Mutations in a nanobody designed against a glutaredoxin family protein

The target was a glutaredoxin family protein from an unclassified Pseudoalteromonas.

Target sequence: MSNLESSLRVELFYKEYCPFCKMVVKYINHQELNVELRETSLVSEYNEELVKEGGKKQVPCLKIIQAGNKTKWLYESMDIITYLKKHAAKLKLVE

Starting nanobody, numbered sequentially rather than by an antibody scheme: EVQLVESGGGLVQAGGSLRLSCVASGITSPLEMMAWYRQPPGNERDWVATIFDVHTKYADSVKGRFTVSRDNAKNTLYLQMNSLEPEDTATYYCWDMENNIWGQGTLVTVSS

All structures and binding effects described here were computed, and none was measured.

1. Mutating Asn100 to Ser in CDR3 left the prediction essentially unchanged. Asn100 had formed a hydrogen bond with target Lys85, whereas the shorter serine only grazed Lys85 and Gln31. That neutral hydrogen bond apparently contributed little, and the starting sequence remained the working design.

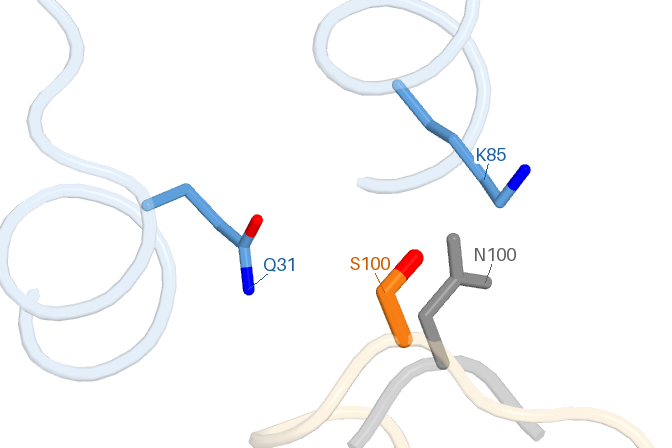
Asn100 to Ser near target Gln31 and Lys85, with the old side chain in gray, the new one in orange and target residues in blue. Here and below, any dashes link polar atoms that lie close in one sampled model; the description keeps to bonds found in a majority of the models.

2. Thr56 to Met, in CDR2, was level with the working design by the score. Both residues made only marginal contact with target Phe20, so the longer, more hydrophobic side chain found no additional surface to cover. Thr56 stayed.

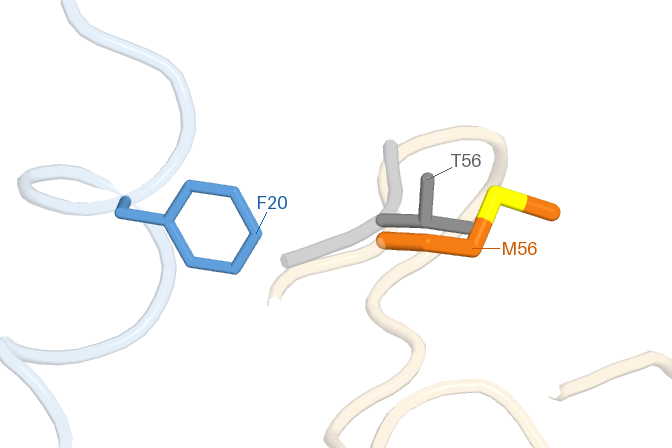
Thr56 to Met beside target Phe20.

3. The CDR2 mutation Phe52 to Leu was predicted to destabilize the complex severely and was discarded. The phenylalanine ring had rested against Pro19, Lys22 and Met23 on a target helix, and with leucine the nanobody could not be placed reliably. Hydrophobic character alone seemed insufficient here, perhaps because a smaller, branched side chain cannot cover the same surface as a flat ring.

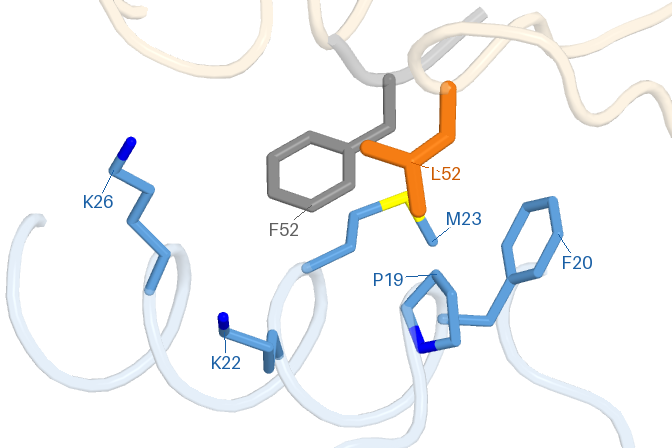
Phe52 to Leu among target Pro19, Phe20, Lys22, Met23 and Lys26.

4. With Ser29 changed to Gly in CDR1, the variant came out neither ahead nor behind in the prediction. Neither residue touched the target consistently, and any added loop flexibility had no evident effect. The mutation was not kept.

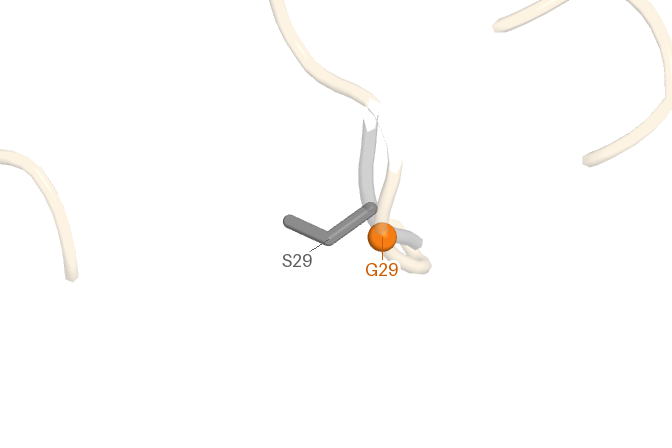
Ser29 to Gly, with no target residue close enough to be drawn.

5. Lys57 to Leu, in CDR2, was expected to bind about as strongly as the working design. Leucine lay against target Phe20 as lysine had, suggesting that this contact needed a hydrocarbon surface more than a charge. Elsewhere, nanobody Met97 lost contact with target Met23, and nanobody Asn100 lost its hydrogen bond to target Lys85, without a net penalty. Lys57 was retained.

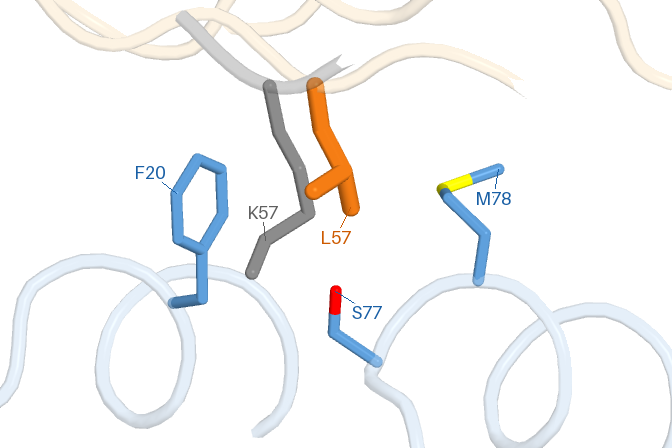
Lys57 to Leu near target Phe20, Ser77 and Met78.

6. Changing Glu32 to Gln in CDR1 made no appreciable difference to the score. A salt bridge with target Lys26 became a hydrogen bond to the same residue. A neutral polar partner therefore appeared adequate for this lysine, and the working design kept Glu32.

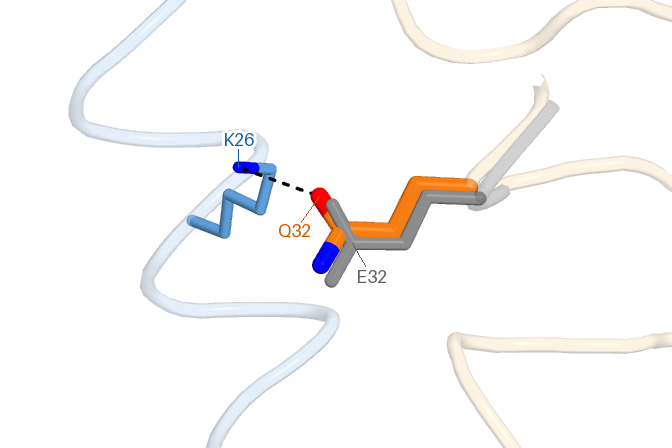
Glu32 to Gln opposite target Lys26.

7. A variant combining Phe52 to Val and Lys57 to Ile in CDR2 with Glu98 to Gln in CDR3 came out far behind in the prediction. No dependable binding geometry emerged. In the working design, Phe52 covered target Pro19, Lys22 and Met23, and Lys57 met target Phe20. Glu98 formed a salt bridge with target Lys26 and lay against His30, to which it also made a backbone hydrogen bond. Variant 3 made the missing ring a plausible cause, but the effects could not be separated, and all three mutations were dropped.

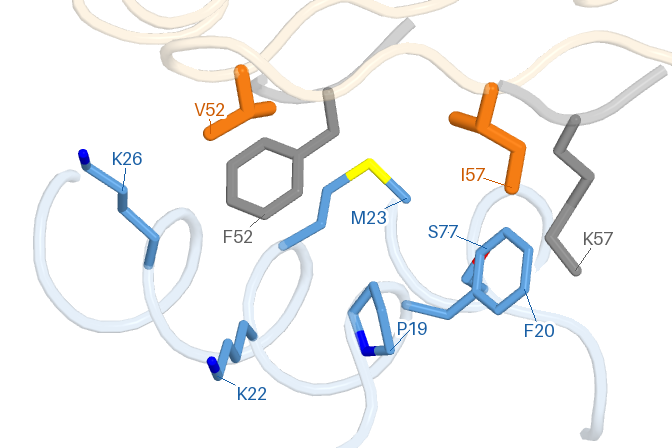
Phe52 to Val and Lys57 to Ile with target Pro19, Phe20, Lys22, Met23, Lys26 and Ser77.

8. His55 to Tyr, in CDR2, was predicted to leave the stability of the complex about the same. Either ring sat against target Pro19 and Phe20, and the larger tyrosine reached no new partner. The site seemed to accept both aromatic residues, and histidine remained.

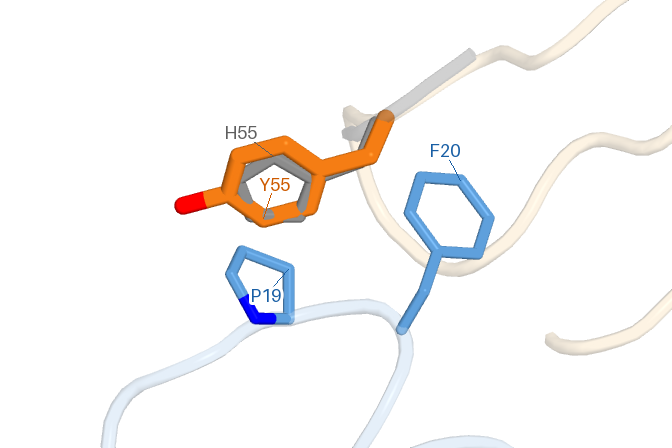
His55 to Tyr against target Pro19 and Phe20.

9. Phe52 to Ser gave a variant that was greatly inferior by the score. As with leucine, the modelled binding arrangement became uncertain. A small polar side chain would leave the nonpolar surfaces of target Pro19, Lys22 and Met23 largely uncovered, which supported an anchoring role for the ring. Phe52 was kept.

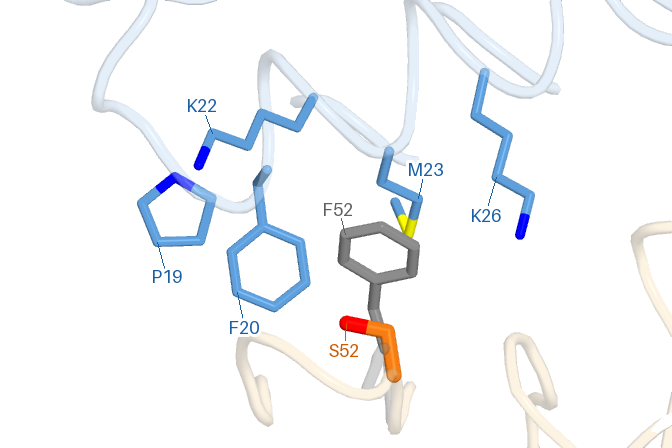
Phe52 to Ser, laid onto the earlier design's pose, with target Pro19, Phe20, Lys22, Met23 and Lys26.

10. The variant carrying Ala35 to Phe, at the end of CDR1, was expected to be a weaker binder and was set aside. Alanine had just reached target Met78, which was already contacted by nanobody Tyr37, Trp47, Thr50 and Met97. With phenylalanine, the complex had no well-defined arrangement, possibly because this crowded site lacked room for a ring.

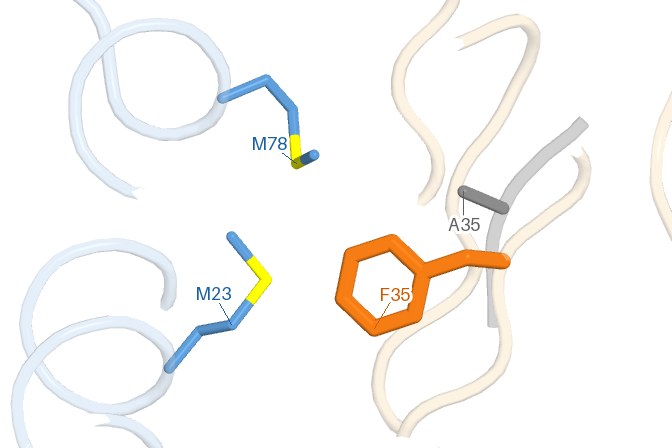
Ala35 to Phe near target Met23 and Met78.

11. Thr56 to Ile in CDR2, together with Glu98 to Pro and Asn99 to Leu in CDR3, came out ahead in the prediction. Pro98 gave up the salt bridge to target Lys26 but stayed against His30, and the backbone hydrogen bond moved from target His30 to Gln31. Ile56 only brushed target Phe20, and Leu99 had no persistent target contact, much like the residues they replaced. Elsewhere, nanobody Phe52 extended its contact to target Lys26, and nanobody Lys57 gained a hydrogen bond to target Ser77. The loops may have settled more favorably, but no single mutation could be credited. All three entered the working design.

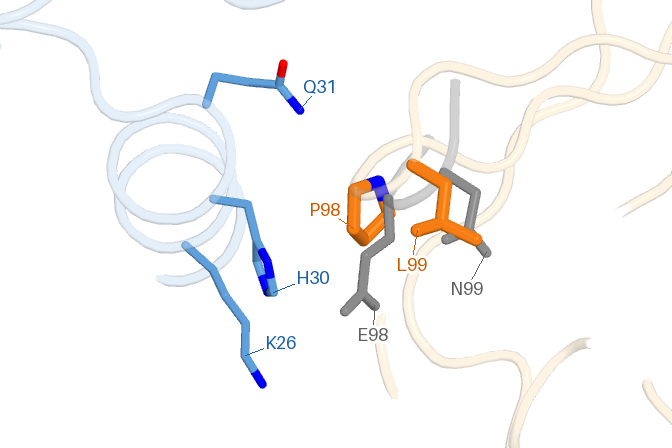
Glu98 to Pro and Asn99 to Leu near target Lys26, His30 and Gln31.

12. Asn100 to Asp was predicted to stabilize the complex. In the new working design, Asn100 made only glancing contact with target Gln31 and Lys85, whereas aspartate formed a salt bridge with Lys85. The two side chains are nearly the same size, so the negative charge was the likely source of the gain. This also fitted variant 1, in which exchanging one neutral residue for another had changed little. Asp100 was carried forward.

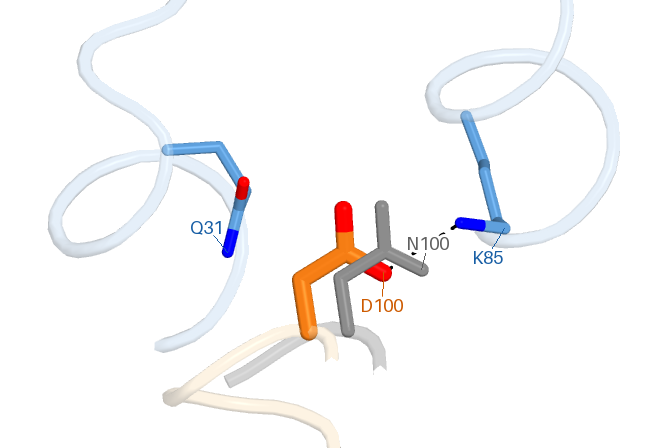
Asn100 to Asp beside target Gln31 and Lys85.

13. Replacing Trp95 with Tyr in CDR3 produced what was expected to be a much weaker binder. Tryptophan had spanned target Tyr27, Ile81 and Lys85, while tyrosine retained only Lys85. Nanobody Tyr37 also lost contact with target Met78. The broad indole ring was probably needed to bridge the two target helices at this site, and it was retained.

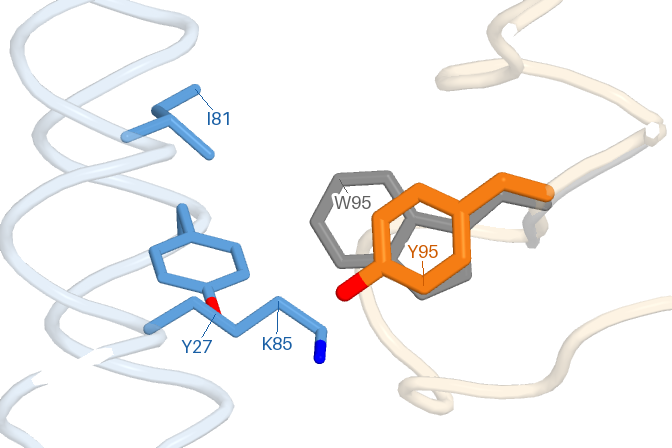
Trp95 to Tyr among target Tyr27, Ile81 and Lys85.

14. Phe52 to Trp was markedly inferior by the score and was not adopted. Tryptophan kept the contacts with target Pro19, Lys22, Met23 and Lys26, added Phe20, and formed a hydrogen bond to the Pro19 backbone. Nanobody Tyr37 also gained a hydrogen bond to target Thr82. However, nanobody Met33 lost target Tyr27, and nanobody Lys57 lost its hydrogen bond to target Ser77. The added contacts were thus a poor guide to the outcome. The larger ring may have displaced the surrounding interface, and together with the smaller replacements it suggested a site closely matched to phenylalanine.

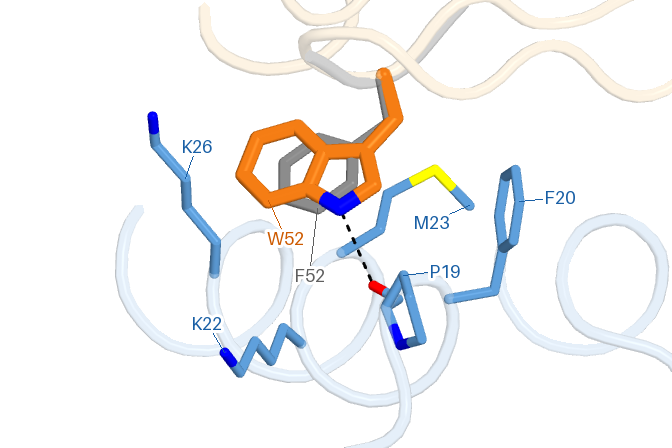
Phe52 to Trp among target Pro19, Phe20, Lys22, Met23 and Lys26.

15. Glu32 to Gln in CDR1, Thr50 to Glu in CDR2 and Asp100 to Ser in CDR3 were jointly predicted to destabilize the complex greatly. The nanobody no longer had a credible placement on the target. The mutations removed the charges that paired with target Lys26 and Lys85, and introduced a carboxylate where Thr50 had touched target Met23 and Met78. Gln32 and Ser100 had each been tolerated in the starting design, so burying a charge among methionines was a plausible cause, although losing Asp100 probably contributed. None was isolated here, and none was kept.

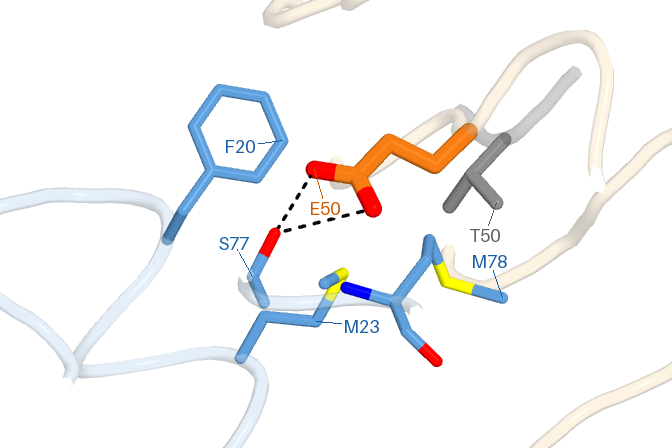
Thr50 to Glu near target Phe20, Met23, Ser77 and Met78.

16. The variant with Thr50 to Ala was superior by the score and became the working design. Alanine kept the contact with target Met78 but no longer reached Met23. In the nanobody framework, Tyr37 gained a hydrogen bond to target Thr82, and Trp47 came against target Glu76. Less favorably, nanobody Asp46 approached the like-charged target Asp79, and nanobody Lys57 lost its hydrogen bond to target Ser77. A smaller side chain with no hydroxyl may have suited this nonpolar site and let the framework sit closer, a reading consistent with variant 15.

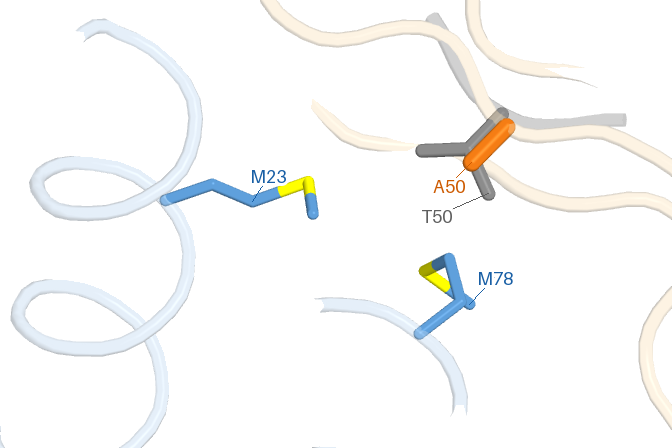
Thr50 to Ala beside target Met23 and Met78.

17. Met97 to Phe, in CDR3, came out behind in the prediction. Phenylalanine preserved the contacts with target Met78 and Ile81 and the backbone hydrogen bond to Gln31, and it also reached Met23. Nanobody Phe52 regained a contact with target Lys26 as well. These contacts did not explain the loss, although a rigid ring may have fitted the space less well than a flexible chain. Met97 stayed.

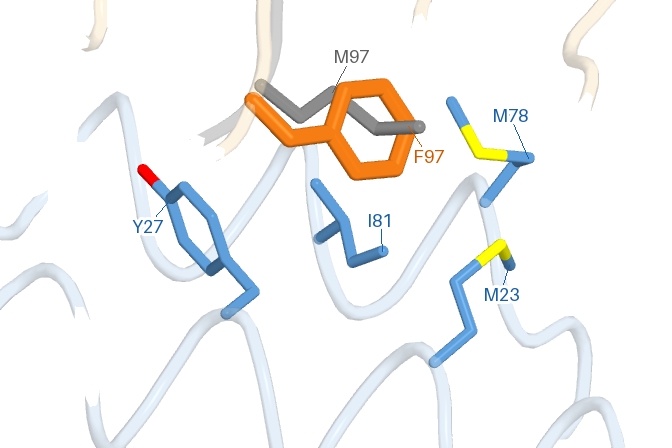
Met97 to Phe among target Met23, Tyr27, Met78 and Ile81.

18. For Pro98 to Asn, the predicted binding was about equal to that of the working design. Asparagine still lay against target His30, and the backbone hydrogen bond shifted from target Gln31 back to His30. The rigidity of proline therefore did not appear essential in this background. The working design kept Pro98.

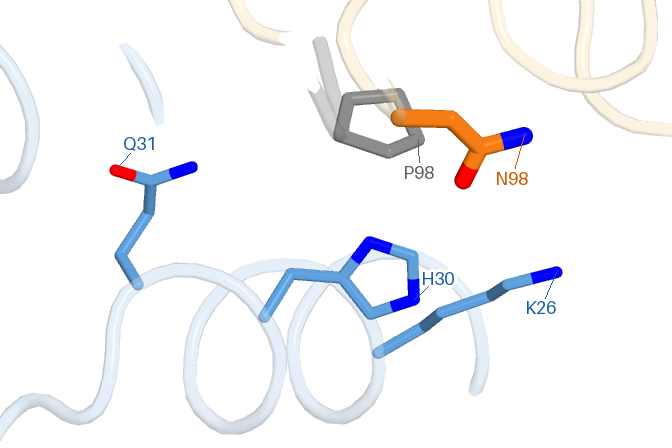
Pro98 to Asn near target Lys26, His30 and Gln31.

The best design overall was variant 16, which carried Thr50 to Ala, Thr56 to Ile, Glu98 to Pro, Asn99 to Leu and Asn100 to Asp. It was expected to be a far stronger binder than the starting nanobody, and its interface was modelled with confidence.

Final sequence: EVQLVESGGGLVQAGGSLRLSCVASGITSPLEMMAWYRQPPGNERDWVAAIFDVHIKYADSVKGRFTVSRDNAKNTLYLQMNSLEPEDTATYYCWDMPLDIWGQGTLVTVSS

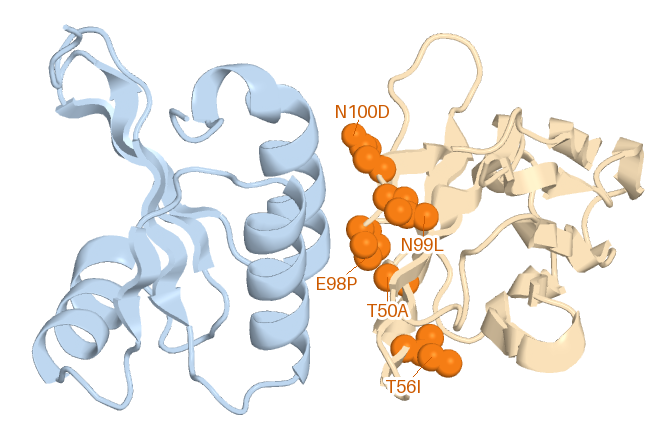
The whole final complex, with the target in pale blue, the nanobody in pale orange and the side chains that differ from the start as orange spheres.

Overall, the predictions favored closely fitted nonpolar side chains over the target's helical face. Nanobody position 52 called for phenylalanine against target Pro19, Lys22 and Met23, and position 95 for tryptophan across target Tyr27, Ile81 and Lys85. Around target Met78, the preferred nanobody residues were alanine at positions 35 and 50 and methionine at 97, alongside Tyr37 and Trp47. Nanobody Met33 covered target Met23, Lys26 and Tyr27, although it, Tyr37 and Trp47 were never varied.

At the polar margins, the predictions favored aspartate at nanobody position 100, opposite target Lys85, while position 32 accepted glutamate or glutamine opposite target Lys26. The final model also paired nanobody Glu44 with target Lys86 and nanobody Lys57 with target Glu76, but the value of those salt bridges was not tested. Nanobody positions 29, 55, 56, 57 and 98 each tolerated a substitution.

The predictions argued against smaller or larger residues at nanobody position 52, a smaller ring at 95, phenylalanine at 35 or 97 and, less certainly, a negative charge at 50. At the center of this interface, they appeared to reward a side chain of the right size and shape more than one that simply touched more of the target.